# Side-chain swaps in a minibinder for ribosomal RNA methyltransferase H

A tyrosine, with its broad ring and polar tip, sits on an early helix of our target, ribosomal RNA large subunit methyltransferase H from a Clostridiales bacterium. The site around it is mostly helical and mixes nonpolar and charged side chains.

Target sequence: MPVTVIAVGKMGDMYAQAAQQYVTRLQPYDKVRVVEVPDQREPDKPVPALMERAMDKEGQAILSHIKPQDHVIALCIEGRCMHSPGFARRMGELRDAGKTVVFVIGGSLGLHEQVLKRADQTLSLSDMTFPHQLARVMLLEQIYRAYKILAGERYHK

Starting minibinder, 67 residues: MTPRERGEEALRLVRRMAATRSPRLYARWRRRVLELLRQLLAGIDDWEASDWFRAIFYAYAFEEARR

In silico complex, binder last:
Amino acid sequence: MPVTVIAVGKMGDMYAQAAQQYVTRLQPYDKVRVVEVPDQREPDKPVPALMERAMDKEGQAILSHIKPQDHVIALCIEGRCMHSPGFARRMGELRDAGKTVVFVIGGSLGLHEQVLKRADQTLSLSDMTFPHQLARVMLLEQIYRAYKILAGERYHK
Amino acid sequence: MTPRERGEEALRLVRRMAATRSPRLYARWRRRVLELLRQLLAGIDDWEASDWFRAIFYAYAFEEARR
């Protein structure tokens, strides 16, 4: 099952190294790739029109990497929080349905509503906010855990 | 050093980073934490090293973001 992670912004060196280690570990299970989309500078003053414009530009860039048939999962704090076995079961269902899965992670500005409207489901990694670079590493780690569970490895069994 | 030794030292240093008001001590302990994280990451195939890397990396990232 092809998995793409679309993430806004560049990662600091340690975060990039951690993310790459999980991508490498995923190769025996599925093809997982990370697509980085340029972040927009946060306006000095949070005027709604300027914030909307920046978010809209990020959203359009995200959507340009998404095909109509893709199953899109948007990470947001308001999304559904799942424990590892539940997430693994969902990933297995999508794999068995022959889906191509795309995860979307916003930057410091969050996700524009056009991305949320396109999303087939939402996911929250925690009730607490995370630095956006950490969210990418956390997601990749959770995907790795899910594949180990699905392969029958005793990660949670 | 074992993964446990690295992890315990790194956790202690992250706690020191959180408690200090000294920019010099903060930077010194941060550099040491990053070094320990790189060593844990190099051994991530080992489940113990992986568990310690995740725990320390999350603690470090939250501390860094809090500043």

All structures here are computed, and every effect comes from assessing a predicted interface rather than from measurement. Each candidate is built on the running best and compared with it. Swapped residues always belong to the binder.

## Candidate 1: Leu37 to Lys, Leu41 to Ile, Phe53 to Met, Tyr58 to Glu

These swaps fall in helices 2 and 3 of the starting design, whose placement on the target is too uncertain to assign contacts. The result is a predicted loss, with no reliable structure to explain it.

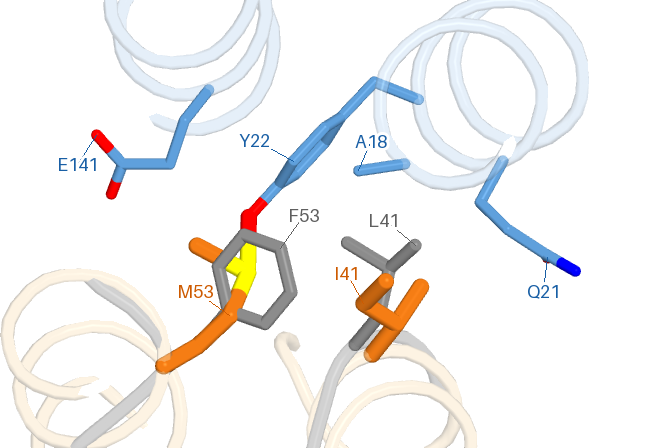
Leu41 to Ile and Phe53 to Met near target Ala18 and Tyr22, with the old binder overlaid on the new pose (old side chains gray, new orange, target blue). Each close-up shows one of several predicted models, with close polar atoms joined by dashes; a bond that most other predictions lack is treated as absent in the text.

## Candidate 2: Arg38 to Tyr, Asp45 to Ile, Phe53 to Tyr

Helix 2 and the following loop each give up a charge, while a helix 3 ring gains a hydroxyl. Predicted affinity decreases. Neither design docks convincingly, so the cause is unknown.

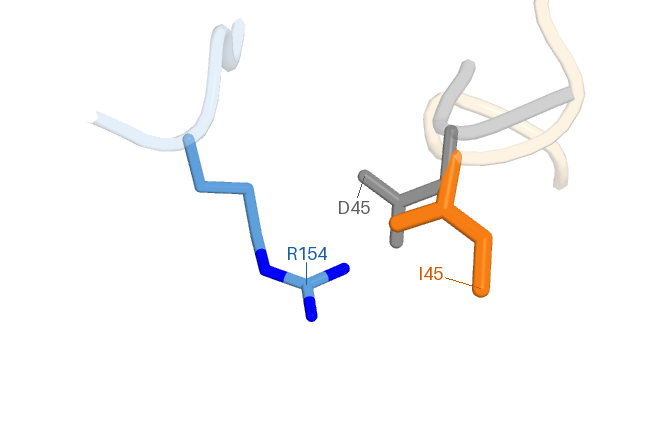
Asp45 to Ile near target Arg154, with the old binder overlaid on the new pose.

## Candidate 3: Tyr60 to Trp, Phe62 to Arg

Two aromatic residues late in helix 3, neither with known partners, are replaced. The pair gives a predicted gain and becomes the running best.

A well-defined pose emerges, with Trp60 against target Met14 and Tyr15, while Arg62 has no consistent partner. The larger indole ring plausibly anchors the helix, although the two swaps are not tested separately.

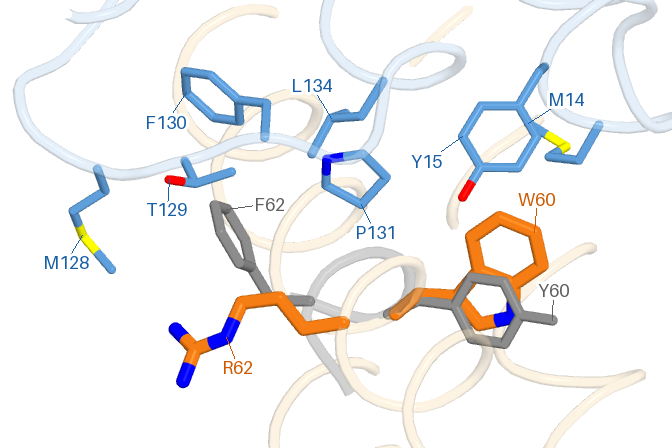
Tyr60 to Trp and Phe62 to Arg, with target Met14, Tyr15 and Phe130.

## Candidate 4: Leu41 to Val, Ala61 to Glu

Leu41 rests on target Ala18 and Gln21, and Ala61 on target Tyr15. The swaps are computed to be strongly unfavorable, and the pose becomes uncertain. Valine may lack leucine's reach, while glutamate may force a charge into a tight space.

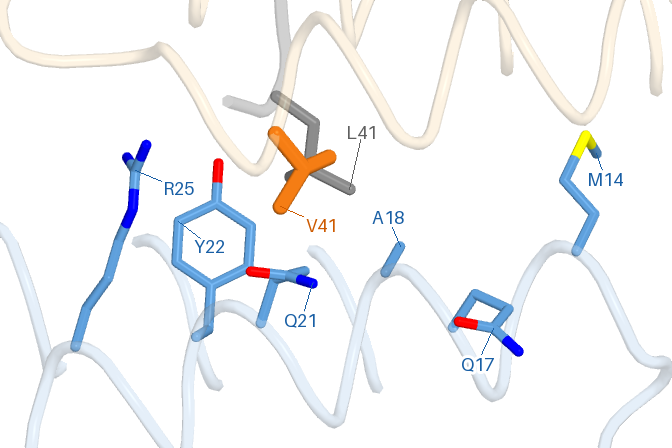
Leu41 to Val beside target Ala18 and Gln21.

## Candidate 5: Leu41 to Ala, Arg54 to Ala, Ala61 to Val

The same two positions change along with Arg54, which lies against target Met138 and forms a salt bridge with target Glu141, close to the like charge of target Arg145. A large predicted loss follows, without a dependable pose. Lost packing and charge pairing probably outweigh any relief from repulsion.

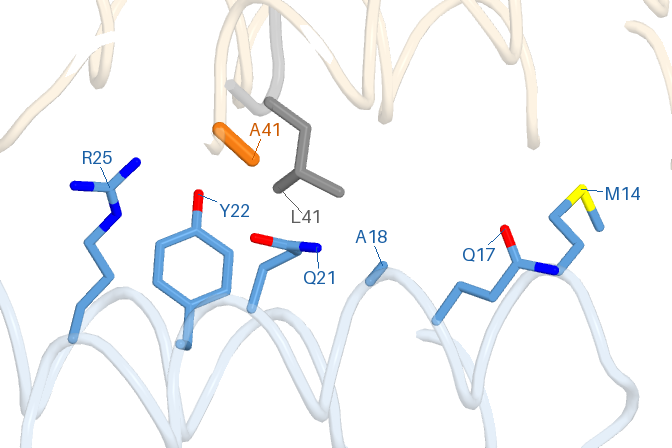
Leu41 to Ala beside target Ala18 and Gln21.

## Candidate 6: Ile44 to Asp, Asp45 to Asn

In the binder's loop, Ile44 touches target Tyr22 and Arg25. Asp45 pairs with that arginine and hydrogen-bonds to target Tyr144 and, through backbone, Lys148. The swaps are predicted to destabilize the complex, and docking is unresolved. Moving the negative charge one position may spoil both a nonpolar contact and a salt bridge.

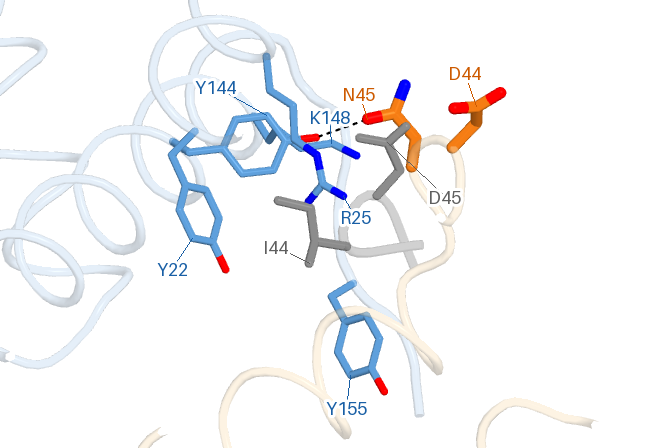
Ile44 to Asp and Asp45 to Asn, with target Tyr22, Arg25 and Tyr144.

## Candidate 7: Leu37 to Ile, Leu41 to Phe, Trp47 to Tyr

Leu37 meets target Met14, Leu41 meets target Ala18 and Gln21, and Trp47 lies on target Tyr155 and Lys157. Predicted affinity decreases, and no clear placement remains. Each swap keeps its broad chemical class, which suggests that shape matters too.

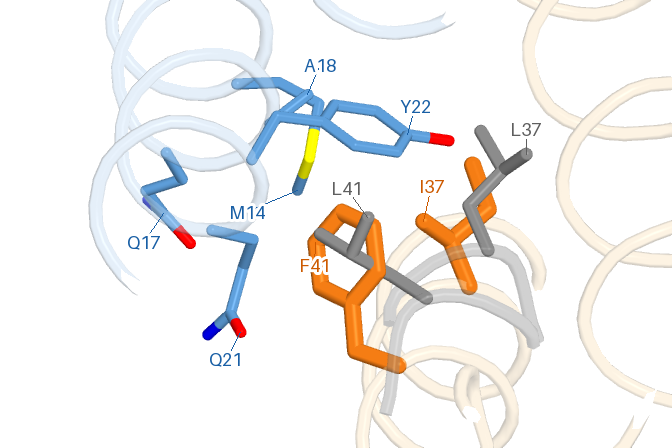
Leu37 to Ile and Leu41 to Phe near target Met14, Ala18 and Gln21.

## Candidate 8: Ile44 to Trp, Phe53 to Tyr, Arg54 to Trp, Phe57 to Ala

Phe53 covers target Met14 and Ala18, while Phe57 sits among target Met14, Tyr15, Leu134 and Val137. Ile44 supplies loop packing and Arg54 a salt bridge. The set is computed to be very unfavorable. New contacts cannot be assigned, but bulk added elsewhere seems unable to replace the central ring and the charge pair.

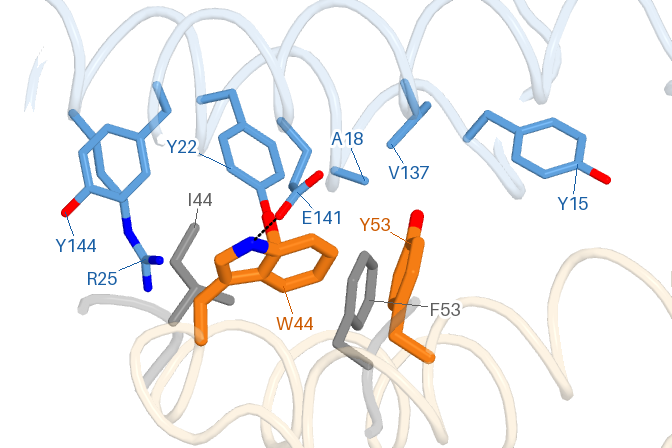
Ile44 to Trp and Phe53 to Tyr, with target Ala18, Tyr22 and Arg25.

## Candidate 9: Leu41 to Ile, Phe53 to Asp, Phe57 to Ser, Arg62 to Gln

Leu41 and both phenylalanines line the target helix bearing Met14 and Ala18, whereas Arg62 has no regular partner. Predicted affinity decreases sharply, leaving the pose undefined. Small polar groups probably cover this nonpolar surface poorly and are costly to remove from water.

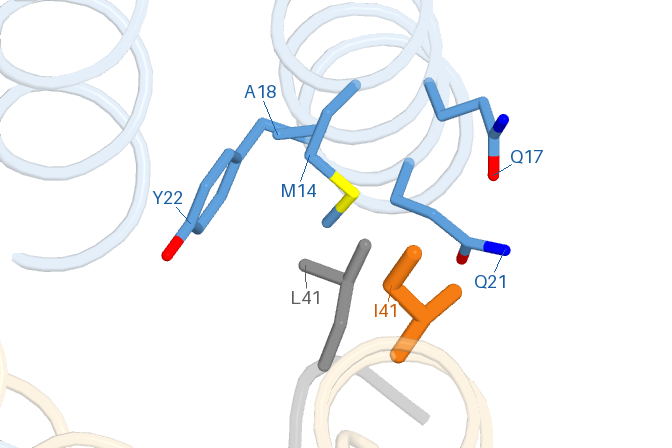
Leu41 to Ile near target Ala18 and Gln21, with the candidate overlaid on the earlier pose.

## Candidate 10: Leu41 to Trp, Asp45 to Glu, Ser50 to Tyr, Phe53 to Val

Ser50, in helix 3, only grazes target Tyr22, Glu141, Arg145 and Tyr155. Leu41 and Phe53 share target Ala18, and Asp45 pairs with target Arg25. The predicted loss is large, with no trustworthy placement. Big rings at 41 and 50 may hold the surfaces apart.

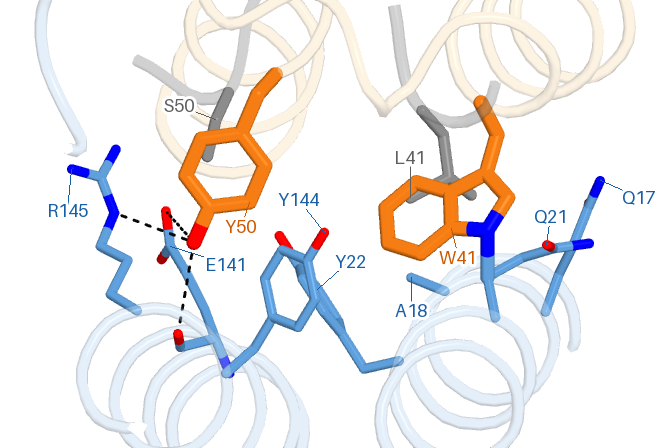
Leu41 to Trp and Ser50 to Tyr, with target Ala18, Tyr22 and Glu141.

## Candidate 11: Asp51 to Leu, Phe57 to Leu, Ala61 to Leu

Asp51 forms a salt bridge with target Arg145, while Phe57 and Ala61 both touch target Tyr15. The leucines are predicted to destabilize the complex greatly. The pose is unclear, but general hydrophobicity appears a poor substitute for a matched charge, a flat ring and a small side chain.

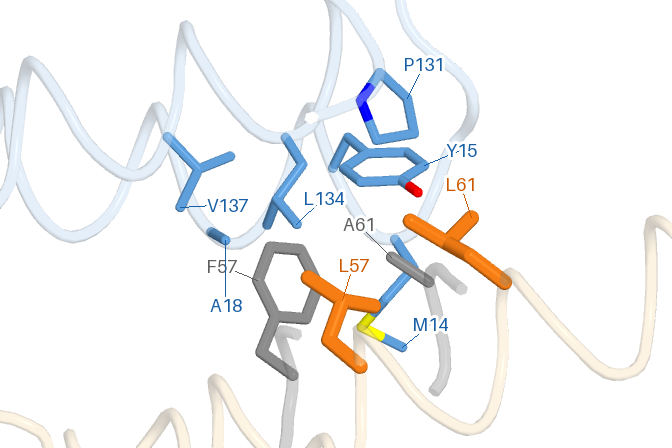
Phe57 to Leu and Ala61 to Leu near target Tyr15 and Leu134.

## Candidate 12: Trp29 to Tyr, Ser50 to Ala, Tyr58 to Ile

Trp29 in helix 2 makes no lasting target contact, Ser50 makes only glancing ones, and Tyr58 leans on target Phe130 and Leu134. The predicted gain is large, and all three swaps enter the running best.

Ile58 keeps both partners and adds target Met138. Ala50 settles on target Tyr155, Ala61 now reaches target Leu134, and Tyr29 remains unengaged. Compact nonpolar side chains may seat helix 3 more closely, though no single swap can take the credit.

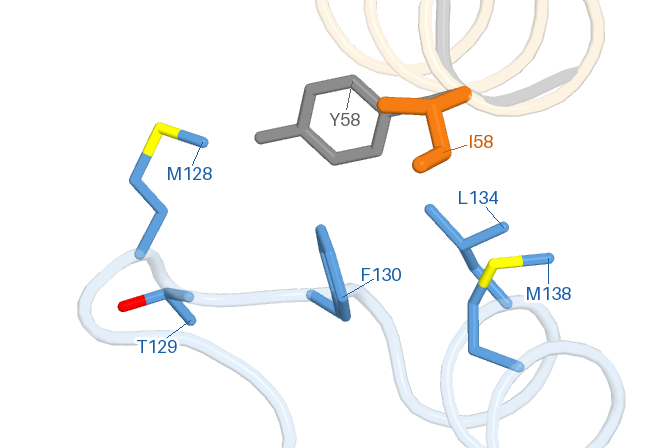
Tyr58 to Ile among target Phe130, Leu134 and Met138.

## Candidate 13: Trp47 to Asn, Phe53 to Leu, Ala61 to Trp, Arg62 to Lys

Trp47 lies along the target's tail, Tyr155 through Lys157. Phe53 touches target Met14 and Ala18, Ala61 fits against target Tyr15 and Leu134, and Arg62 brushes the target loop around Thr129. Predicted affinity decreases steeply, and docking becomes ambiguous. Lost aromatic surface and crowding at 61 are both plausible causes.

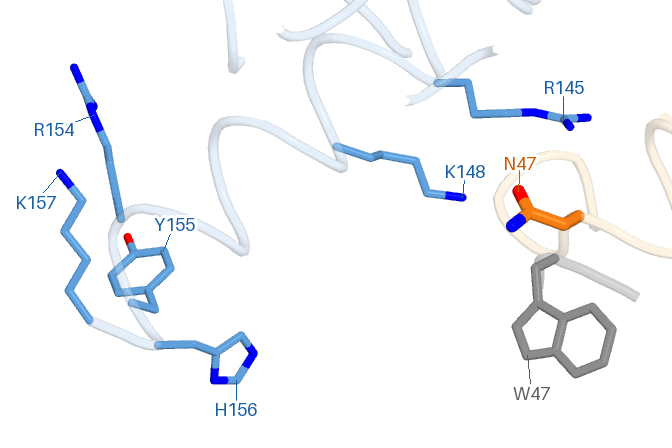
Trp47 to Asn beside target Tyr155, His156 and Lys157.

## Candidate 14: Leu34 to Ile, Ile44 to Tyr, Trp47 to Phe, Phe53 to His

Leu34 and Phe53 share target Met14, Ile44 rests on target Tyr22 and Arg25, and Trp47 covers the tail. The combination is computed to be highly unfavorable.

Ile34 keeps its contact, and Phe47 meets target Arg145, Lys148, Ile149 and Tyr155. However, Tyr44 makes only a backbone hydrogen bond to target Arg25, His53 merely skims the surface, and Ala50 leaves target Tyr155. Looser packing around the loop and helix 3 is the likely cost.

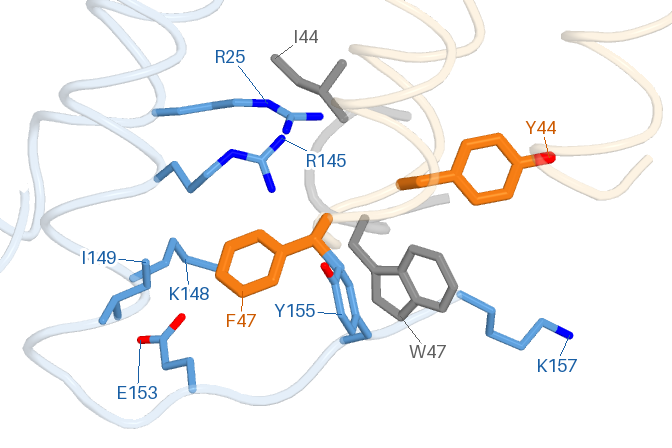
Ile44 to Tyr and Trp47 to Phe, with target Arg25, Lys148 and Tyr155.

## Candidate 15: Asp45 to Tyr, Phe57 to Ala

Asp45 engages target Arg25 and Tyr144, and Phe57 spans target Met14, Tyr15, Ala18, Leu134 and Val137. Replacing them brings a large predicted loss and an unsettled pose. The pair probably breaks a salt bridge and leaves a hollow between two target helices.

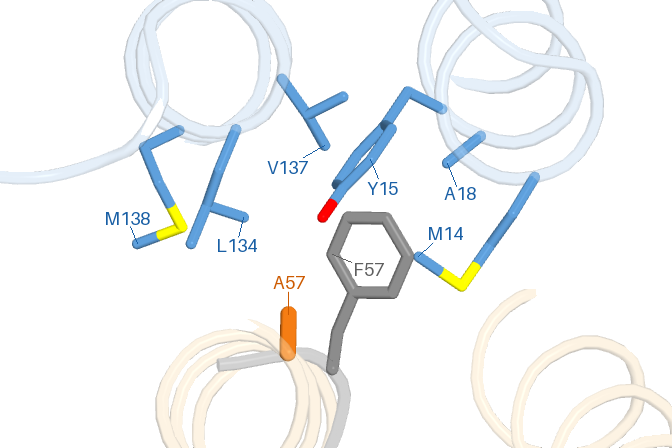
Phe57 to Ala among target Tyr15, Leu134 and Val137.

## Candidate 16: Leu41 to Ile, Phe57 to Trp

Leu41 and Phe57 converge on target Ala18 from different binder helices. These conservative swaps are predicted to destabilize the complex severely. No reliable contacts remain, but isoleucine's branching near the backbone or tryptophan's extra width could disturb a close fit.

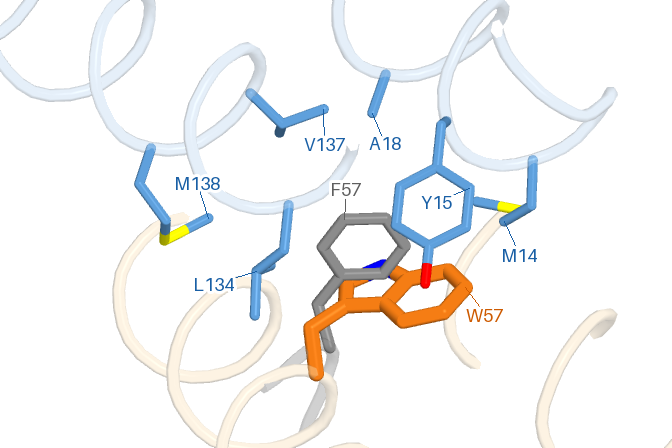
Phe57 to Trp near target Tyr15 and Leu134, with the candidate overlaid on the earlier pose.

## Candidate 17: Ile44 to Val, Ala50 to Gly, Ala55 to Glu, Ala61 to Ser

Ile44 contacts target Tyr22 and Arg25, with a backbone hydrogen bond to target Tyr155, which Ala50 also touches. Ala61 meets target Tyr15 and Leu134, while Ala55 has no persistent partner. Predicted affinity increases, making this the running best.

Ser61 preserves alanine's packing and adds a hydrogen bond to target Tyr15. Val44 keeps its packing but not the backbone bond, Gly50 and Glu55 are unengaged, and Trp47 trades target Lys157 for Arg145 and Lys148. The small hydroxyl and a resettled loop may both help.

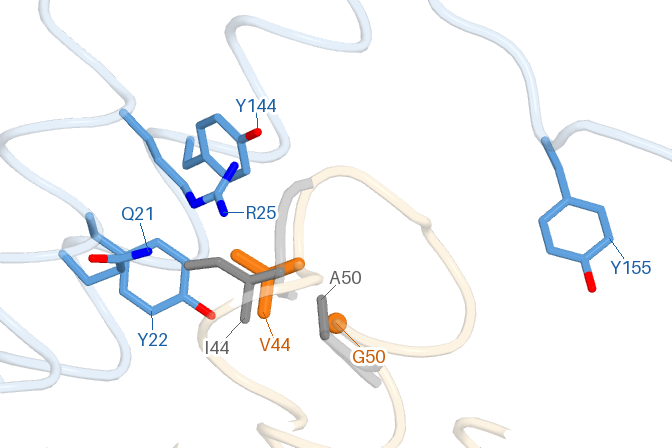
Ile44 to Val and Ala50 to Gly, with target Tyr22, Arg25 and Tyr155.

## Candidate 18: Val44 to Pro, Trp60 to Tyr, Ser61 to Ala

Val44 sits on target Tyr22 and Arg25, Trp60 covers target Met14 and Tyr15, and Ser61 hydrogen-bonds to the latter. The outcome is a large predicted loss.

Pro44 disengages, Tyr60 only just reaches target Tyr15, and Ala61 packs without the hydrogen bond. These losses apparently outweigh a new salt bridge from Asp45 to target Lys148.

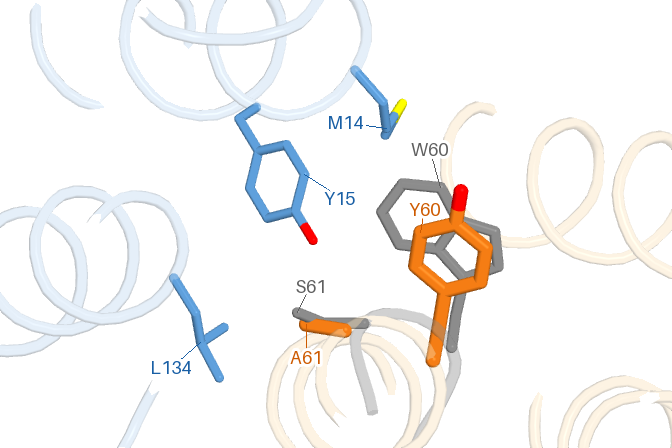
Trp60 to Tyr and Ser61 to Ala beside target Met14, Tyr15 and Leu134.

## Candidate 19: Ala42 to Glu, Asp51 to Gln, Ser61 to Leu

Ala42 makes a backbone hydrogen bond to target Arg25, Asp51 pairs with target Arg145, and Ser61 bonds to target Tyr15. Predicted affinity decreases greatly, and the placement is uncertain. Glutamine cannot keep the salt bridge, and leucine may be too large at 61.

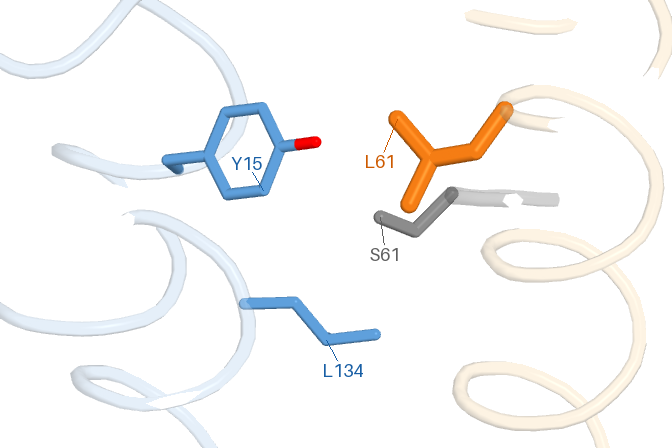
Ser61 to Leu beside target Tyr15 and Leu134.

## The overall best design

Candidate 17 is the best overall, with a confidently modelled interface and a large predicted gain over the start. It combines its own swaps with those of candidates 3 and 12, position 50 ending as glycine.

Final sequence: MTPRERGEEALRLVRRMAATRSPRLYARYRRRVLELLRQLLAGVDDWEAGDWFREIFIAWSREEARR

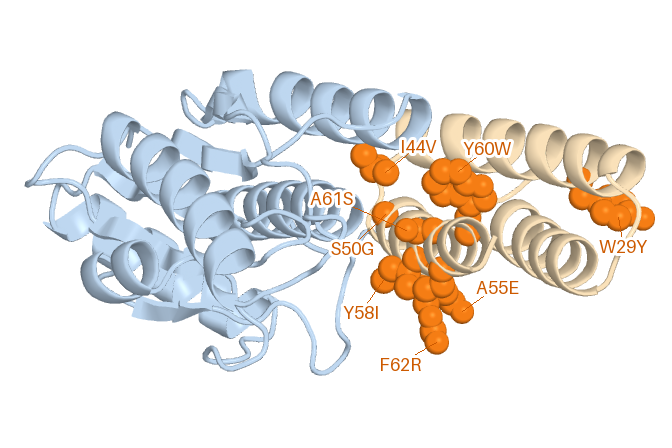
The final complex, with the target pale blue, the binder pale orange and side chains that differ from the start as orange spheres.

## What this target wants from a binder

Because swaps always come in groups, preferences at single positions are inferences. The predictions favor a closely fitted nonpolar center, with binder Phe57 between target Tyr15 and Leu134, Trp60 on target Met14 and Tyr15, and Ile58 against target Phe130, Leu134 and Met138. Binder Leu41 and Phe53 extend this surface over target Ala18 and Tyr22, while Trp47 covers the region around target Tyr155.

Around that center, they favor complementary charges: binder Asp45, Asp51 and Arg54 opposite target Arg25, Arg145 and Glu141, respectively. They also favor valine or isoleucine at binder position 44, glycine or alanine at 50, and serine or alanine at 61.

The changes to avoid, by these predictions, are added bulk at 50 or 61, removal of the paired charges, and reshaping of Leu41, Trp47, Phe53 or Phe57, where even chemically similar replacements appear only in candidates with predicted losses.